An arginine projecting from a helix, offering both a positive charge and a long flank to pack against, is the most distinctive residue at this site on human UPF0696 protein C11orf68. The site also takes in the strand near the target's C-terminus.

Target sequence: EDGFTAEHLAAEAMAADMDPWLVFDARTTPATELDAWLAKYPPSQVTRYGDPGSPNSEPVGWIAVYGQGYSPNSGDVQGLQAAWEALQTSGRPITPGTLRQLAITHHVLSGKWLMHLAPGFKLDHAWAGIARAVVEGQLQVAKVSPRAKEGGRQVICVYTDDFTDRLGVLEADSAIRAAGIKCLLTYKPDVYTYLGIYRANRWHLCPTLYESRFQLGGSARGSRVLDRANNVELT

Starting minibinder, 82 residues: SETIEVTVTEETSPEEVAEEIVKALEEGAEKVRLTAYGREAIERALEAIIEVAKRLGRKVRITVTIETEDGKKKYIITISLE

Folding the sequences together gives this model.
């Protein structure tokens, strides 16, 4: 019955993906226009369905910024999904290593750092810092959810292109911290998202590979990163 | 208050680095500091640290500092026992 919860979350994600996105694309838009764009579309004010008084009159699924080097490559998602279904009926054990191998085999290697913030100045300030880091080339691509009517927390996703590349994941964490972000970050490979595997799943898989906690101290500002698979805390 | 310094390169054996770290910590070093330049070197350093945790059977505390030096990423990893 875990499929009901995962199926519901997948349907909500599909709806947001299919609605229009507000995009600042550094590949086609001068960097000097970024500040005006950020002022026009603060994520705490862009509404999911275009409420009166918001800067958008139409639904917005996501607000995104694409860096100069962004090159979309989702990999073989259809093959991944087919292999996943075959695996589920095969009787073979499903483990974190199984998911990693599926992701490698089908070249579905992207993942993302996630942060959850309440609507308001902190969210808008964090998003602006992330957006600038993307346009300046320290990060590749990021998106933020629009404001929901019920006023729940919003999510910023900061993508990396290969979750098996620990260095690249750690470099993205460092770039997020350099943008002044102090909240908890969690890292989830896209393979889990494409297969609809969330915290509550029947295989007891943990979709979060890393946690990053801001840490003030030492010779430079840093973070404590927990590798959940190997029980190693990087502080 | 002894800190042992180790430089890790892309040619460094993670197993040999792990042995050196374990030896230093068992001999009473309070901290071991690894310095690595570049992507391959840091991966070897992280592999070594995982091996250290396995050999010691204890929680290992790691502090990572990332700096840019002449356009290259420099990784400074300080290792201590919990």
């Amino acid at each position: 019955e875990d499929g009901f919860t995962a199926e519901h979350l997948a349907a909500e994600a599909m709806a947001a993906d299919m609605d229009p996105w507000l995009v600042f694309d550094a590949r086609t838009t001068p960097a000097t226009e970024l500040d005006a764009w950020l002022a026009k579309y603060p994520p705490s004010q862009v509404t999911r369905y275009g409420d009166p008084g918001s800067p958008n009159s139409e639904p917005v699924g996501w607000i995104a910024v694409y860096g100069q080097g962004y090159s979309p490559n989702s990999g073989d998602v259809q093959g991944l999904q087919a292999a996943w279904e075959a695996l589920q009926t095969s009787g073979r054990p499903i483990t974190p290593g199984t998911l990693r191998q599926l992701a490698i085999t089908h070249h579905v290697l992207s993942g993302k750092w996630l942060m959850h913030l309440a609507p308001g100045f902190k969210l808008d300030h964090a998003w602006a810092g992330i957006a600038r880091a993307v346009v300046e080339g320290q990060l590749q691509v990021a998106k933020v959810s629009p404001r929901a009517k019920e006023g729940g927390r919003q999510v910023i996703c900061v993508y990396t292109d290969d979750f098996t590349d620990r260095l690249g994941v750690l470099e993205a964490d460092s770039a997020i911290r350099a943008a002044g972000i102090k909240c908890l970050l969690t890292y989830k490979p896209d393979v889990y998202t494409y297969l609809g595997i969330y915290r509550a799943n029947r295989w007891h898989l943990c979709p979060t590979l890393y946690e990053s906690r801001f840490q003030l101290g030492g010779s430079a500002r840093g973070s404590r990163v927990l590798d959940r698979a190997n029980n190693v805390e990087l502080t | 208050s002894e800190t042992i310094e180790v430089t890790v390169t892309e040619e460094t054996s993670p197993e040999e680095v792990a042995e050196e770290i374990v030896k230093a910590l068992e001999e009473g070093a309070e901290k071991v500091r690894l310095t690595a330049y570049g992507r391959e070197a840091i991966e070897r350093a992280l592999e070594a640290i995982i091996e250290v945790a396995k050999r010691l059977g204890r929680k290992v505390r790691i502090t990572v500092t990332i700096e840019t030096e002449d356009g290259k990423k420099k990784y400074i990893i300080t290792i201590s026992l919990e």

All structures and effects on binding here are computed, not measured. Each variant is compared with the parent, meaning the best design so far.

Q: Should I prioritize p.Lys59Arg with p.Val64Ile when choosing which binders to make?

A: Yes; predicted binding rises sharply, and this variant becomes the parent. The starting design cannot be placed reliably on the target. Now the binder's loop residue Arg59 lies against target Leu226, Asn231 and Glu233 and hydrogen-bonds to Asn231, while Ile64, on strand 3, meets target Leu234. A broad guanidinium group and a larger hydrophobic side chain may together anchor the binder along the target's strand, but their contributions cannot be separated.

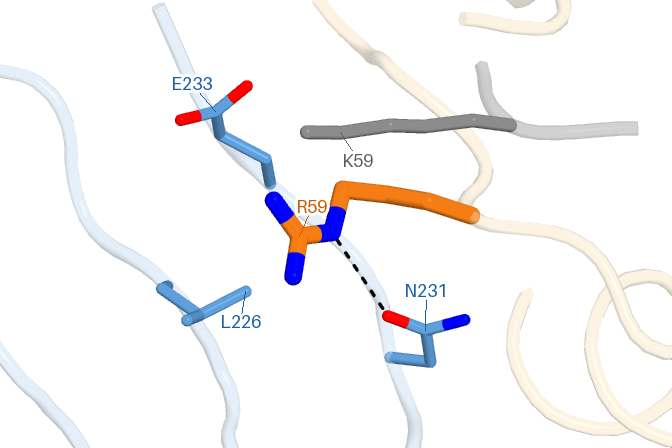
The p.Lys59Arg mutation is shown with the old side chain gray, the new one orange, and target Leu226, Asn231 and Glu233 blue. Here and below, any dashes link polar atoms that lie close in one sampled model; the text goes by what most predictions agree on, which may be fewer bonds.

Q: What verdict would you give p.Leu46Asp for binding the target?

A: Neutral; predicted binding is about flat, and the parent stays. On binder helix 2, Leu46 rests against target Arg166. Aspartate keeps that contact and adds a salt bridge as the pose shifts. Binder Ile49, however, loses target Val232, and binder Arg39 loses its salt bridge to target Glu171, so gains and losses may cancel.

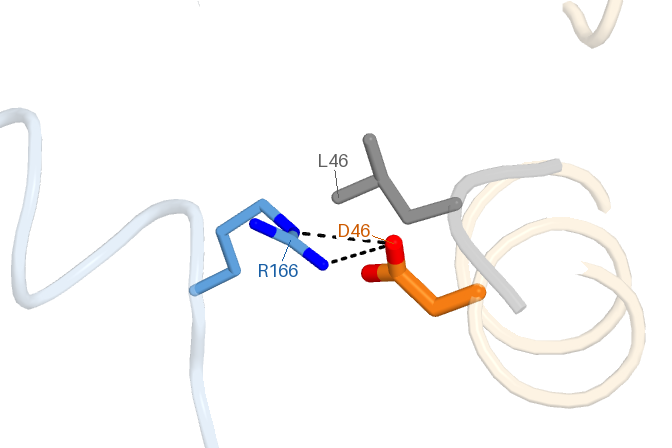
The p.Leu46Asp mutation appears beside target Arg166.

Q: Should p.Ile62Val with p.Ile66Lys be considered a gain-of-binding variant?

A: No, modelled binding is essentially neutral, and neither mutation is kept. Both lie on binder strand 3. The shorter Val62 loses target Val232 but retains Leu234 and the backbone hydrogen bonds to Glu233 and Thr235. Position 66 makes no lasting contact before or after. The backbone pairing may matter more than the missing methyl group.

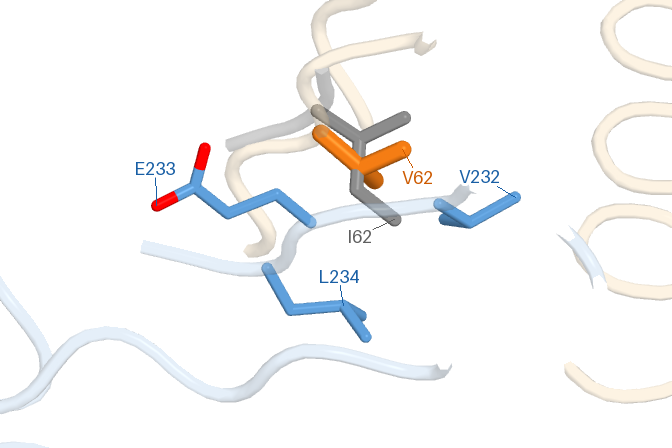
The p.Ile62Val mutation is drawn with target Val232, Glu233 and Leu234.

Q: Should p.Arg58Tyr be a priority for making?

A: No; predicted binding falls steeply, and the parent stays. Arg58, in a binder loop, only grazes target Asn231, yet with tyrosine the binder has no reliable placement. So faint a contact does not explain so large a loss.

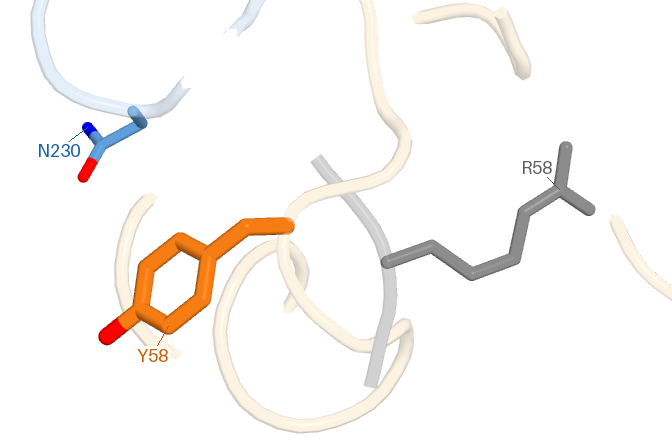
The p.Arg58Tyr mutation is shown near target Asn230, with the old binder laid onto the new pose.

Q: What is your verdict on p.Leu46Trp with p.Glu51Ile?

A: Favourable; predicted binding goes up greatly, and both helix 2 mutations join the parent. Where Leu46 touches target Arg166, Trp46 reaches both Arg166 and Leu170, and binder Ile42 now meets target Leu167. Position 51 has no steady target contact in either form. A broad indole ring against the arginine's flank is a plausible cause, although the pair does not isolate it.

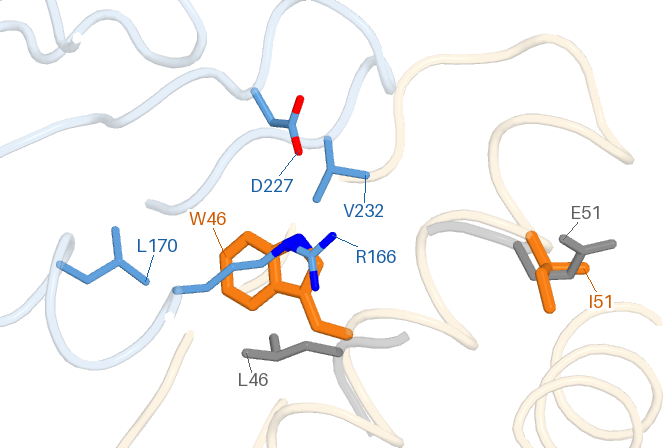
The p.Leu46Trp and p.Glu51Ile mutations appear with target Arg166, Leu170, Asp227 and Val232.

Q: Does p.Arg61Thr count as a gain-of-binding variant?

A: No, computed binding hardly moves, and the parent stays. Arg61, on binder strand 3, forms a salt bridge with target Glu233, whereas threonine merely brushes Glu233 and Thr235. The bridge seems dispensable, as is common where water competes for the charges.

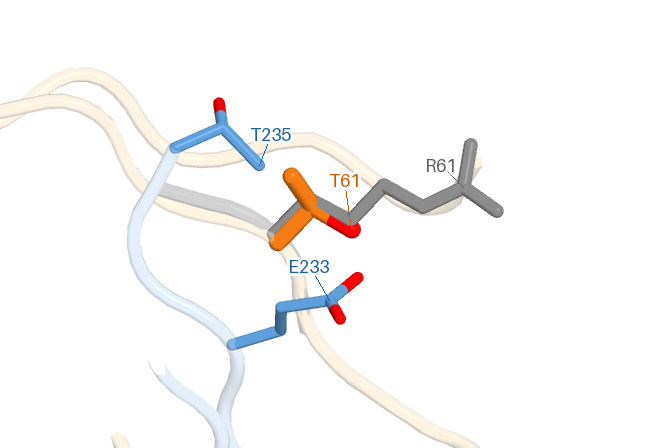
The p.Arg61Thr mutation is drawn with target Glu233 and Thr235.

Q: Should I prioritize the combination of p.Arg61Thr, p.Ile62Val and p.Ile66Lys?

A: There is no particular reason to; predicted binding is about unchanged, and the parent stays. On the binder, Thr61 trades the salt bridge with target Glu233 for packing against Thr235. Val62 preserves the isoleucine's contacts and adds a backbone hydrogen bond to target Thr235, while Lys66 skims target Leu167. Binder Arg39 moves from target Asp165, Leu167 and Glu171 to Ile104, Asp162 and Thr164, apparently an even exchange.

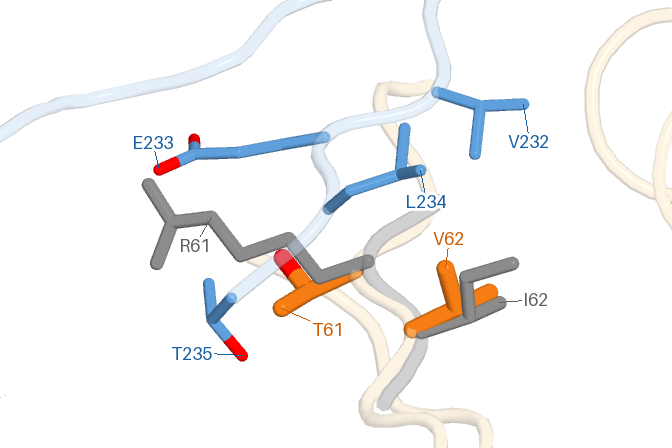
The p.Ile62Val and p.Arg61Thr mutations appear with target Val232, Glu233, Leu234 and Thr235, with the old binder overlaid on the new pose.

Q: How would you judge p.Arg58Tyr, p.Val60Ile, p.Ile62Val and p.Tyr75Thr together?

A: Unfavourable; predicted binding drops a long way, and none is kept. In the parent, Arg58 grazes target Asn231, Val60 and Ile62 pair with the target's backbone, and Tyr75, on strand 4, leans on target Leu167. The variant has no dependable bound arrangement. Tyr58 is a likely contributor, since it has that effect alone, but the other mutations may add to it.

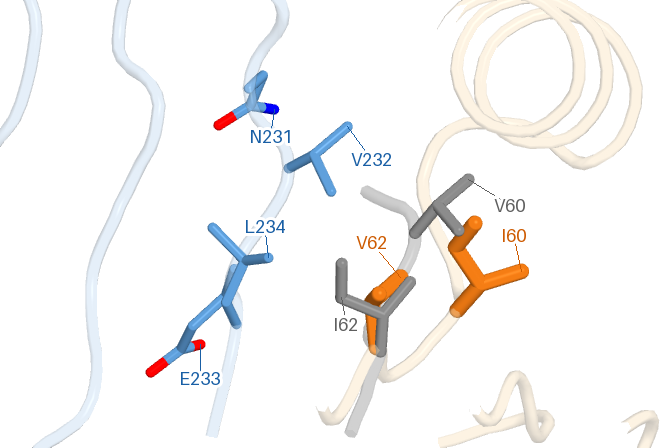
The p.Ile62Val and p.Val60Ile mutations are shown with target Asn231, Val232, Glu233 and Leu234.

Q: Is p.Val60Ile with p.Ile66Lys a gain-of-binding variant?

A: No, it is predicted to lose binding, and the parent stays. Binder Ile60 keeps valine's backbone hydrogen bonds to target Asn231 and Glu233 and adds packing against Val232. Binder Lys66 reaches target Leu167, which Ile66 does not. These added contacts do not explain the loss. Because Lys66 also occurs in neutral variants, suspicion falls on Ile60, whose extra bulk may crowd the paired strands.

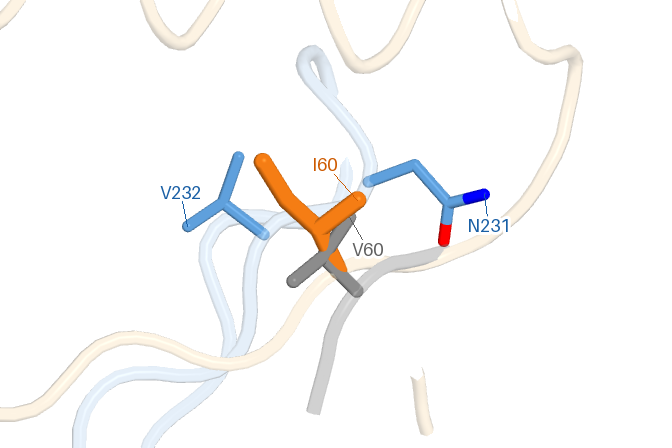
The p.Val60Ile mutation appears beside target Asn231 and Val232.

Q: When choosing binders to make, should I prioritize p.Ile62Val with p.Ile66Arg and p.Thr68Val?

A: Yes; predicted binding rises, and all three strand 3 mutations enter the parent. The pose shifts, and binder Arg66 gains packing against target Leu167. Binder Val62 gives up target Leu234, keeps Val232 and the strand pairing, and adds a backbone hydrogen bond to Thr235. Position 68 forms no steady contact either way.

Binder Arg39 again moves to target Ile104, Asp162 and Thr164. That move and Val62 both occur earlier without benefit, which points tentatively to Arg66, the strand-favouring Val68, or the combination.

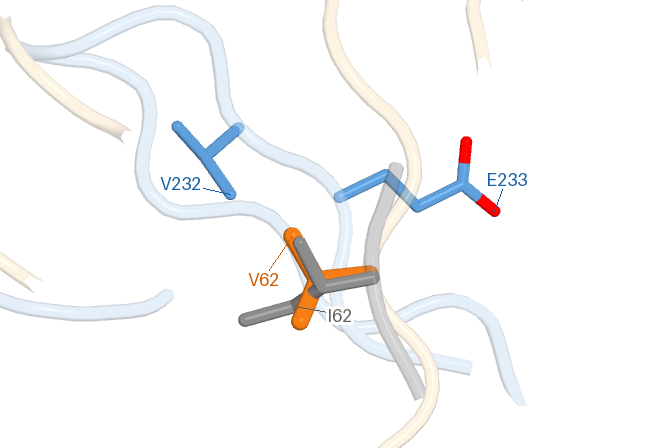
The p.Ile62Val mutation is drawn with target Val232 and Glu233, with the old binder laid onto the new pose.

Q: What verdict would you give p.Arg58His with p.Arg61Val?

A: Neutral; modelled binding is roughly flat, and the parent stays. Binder Arg58 has a backbone hydrogen bond to target Asn231, which His58 scarcely touches. Binder Val61 loses the salt bridge to target Glu233 but also removes a positive charge near target Arg224, so the effects may offset. Position 58 apparently need not be arginine, despite the result with tyrosine.

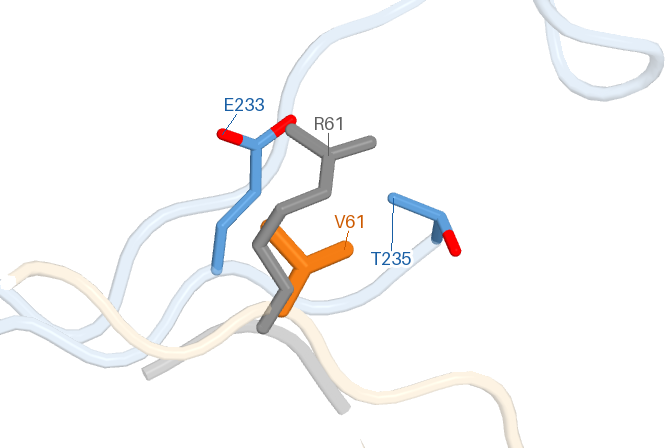
The p.Arg61Val mutation is shown with target Glu233 and Thr235.

Q: Should p.Glu43Ser with p.Trp46Tyr be considered a gain-of-binding variant?

A: No, expected binding is about the same, and neither is kept. On binder helix 2, Ser43 gives up glutamate's salt bridges to target Arg100 and Arg166. Tyr46 covers target Arg166, Val232 and Leu234, as tryptophan does in this parent, and adds a hydrogen bond to Asp227. Either that bond compensates or the bridges contribute little; both rings appear to fit.

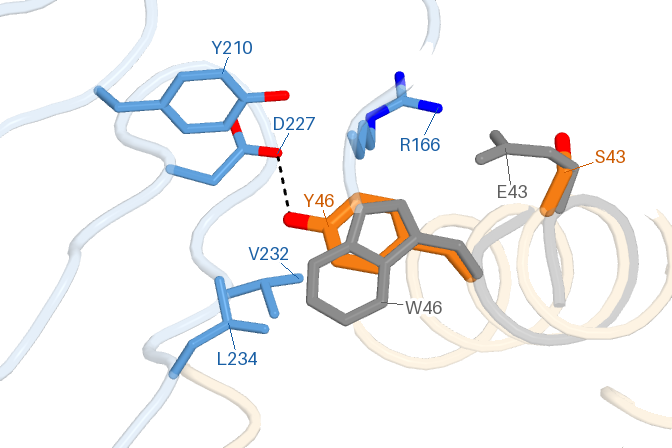
The p.Trp46Tyr and p.Glu43Ser mutations appear with target Arg166, Tyr210, Asp227, Val232 and Leu234, with the old binder overlaid on the new pose.

Q: Should I give priority to p.Val60Ile with p.Lys73Thr?

A: No; predicted binding falls sharply, and the parent stays. Binder Ile60 again keeps its backbone pairing and adds contact with target Val232, while position 73, on strand 4, has no steady target contact before or after. Binder Trp46 loses target Val232, and binder Arg58 loses its hydrogen bond to target Asn231. Isoleucine may displace more useful contacts, though it is never tested alone.

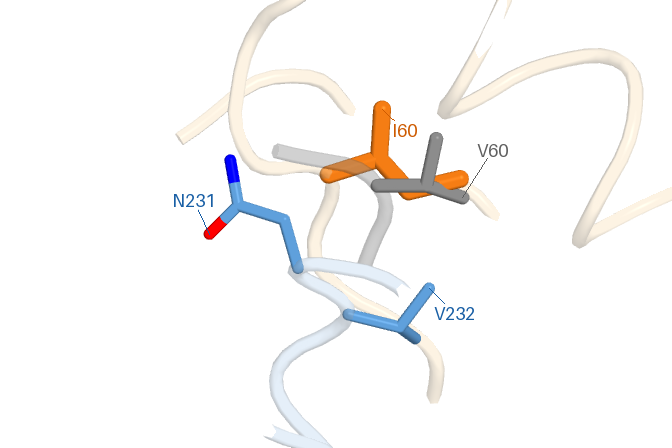
The p.Val60Ile mutation is drawn with target Asn231 and Val232.

Q: What is your verdict on p.Ile77Tyr?

A: Neutral; computed binding stays about level, and the mutation is not kept. Ile77, on binder strand 4, has no lasting target contact, and tyrosine only just reaches target Arg166. Binder Arg66 gains salt bridges to target Asp165 and Glu171 while binder Ile64 loses target Arg166, with no evident net benefit.

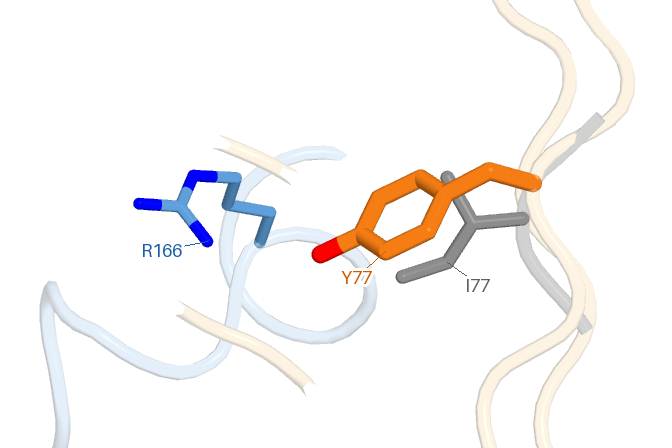
The p.Ile77Tyr mutation appears beside target Arg166.

The best design overall carries p.Leu46Trp, p.Glu51Ile, p.Lys59Arg, p.Ile62Val, p.Val64Ile, p.Ile66Arg and p.Thr68Val. It is predicted to bind far better than the start, with a confidently modelled interface.

Final sequence: SETIEVTVTEETSPEEVAEEIVKALEEGAEKVRLTAYGREAIERAWEAIIIVAKRLGRRVRVTITREVEDGKKKYIITISLE

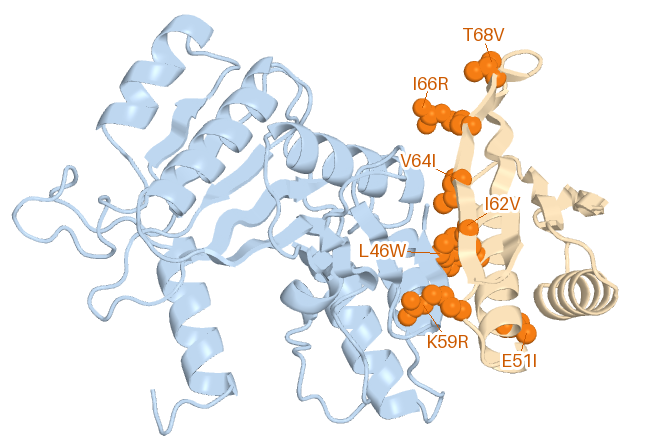
The whole final complex shows the target in pale blue and the binder in pale orange, with side chains that differ from the start as orange spheres.

The predictions favour a binder that pairs a strand with the target's C-terminal stretch, using the backbone of positions 60 and 62 to bond with target Asn231, Glu233 and Thr235. Valine suits binder position 60, while 62 accepts valine or isoleucine. Around that pairing, they favour binder Arg59 against target Leu226, Asn231 and Glu233, Ile64 against target Arg166, and Arg66 against target Leu167. On helix 2, they favour a large aromatic residue at 46, spanning target Arg166, Val232 and Leu234. Each of these substitutions arrives alongside others, so individual credit remains an inference.

The predictions argue against tyrosine at binder position 58 and, less certainly, isoleucine at 60. Variants that add or remove salt bridges at binder positions 43, 46 and 61 come out about even, suggesting that strand pairing and well-fitted packing matter more here than extra charge pairs.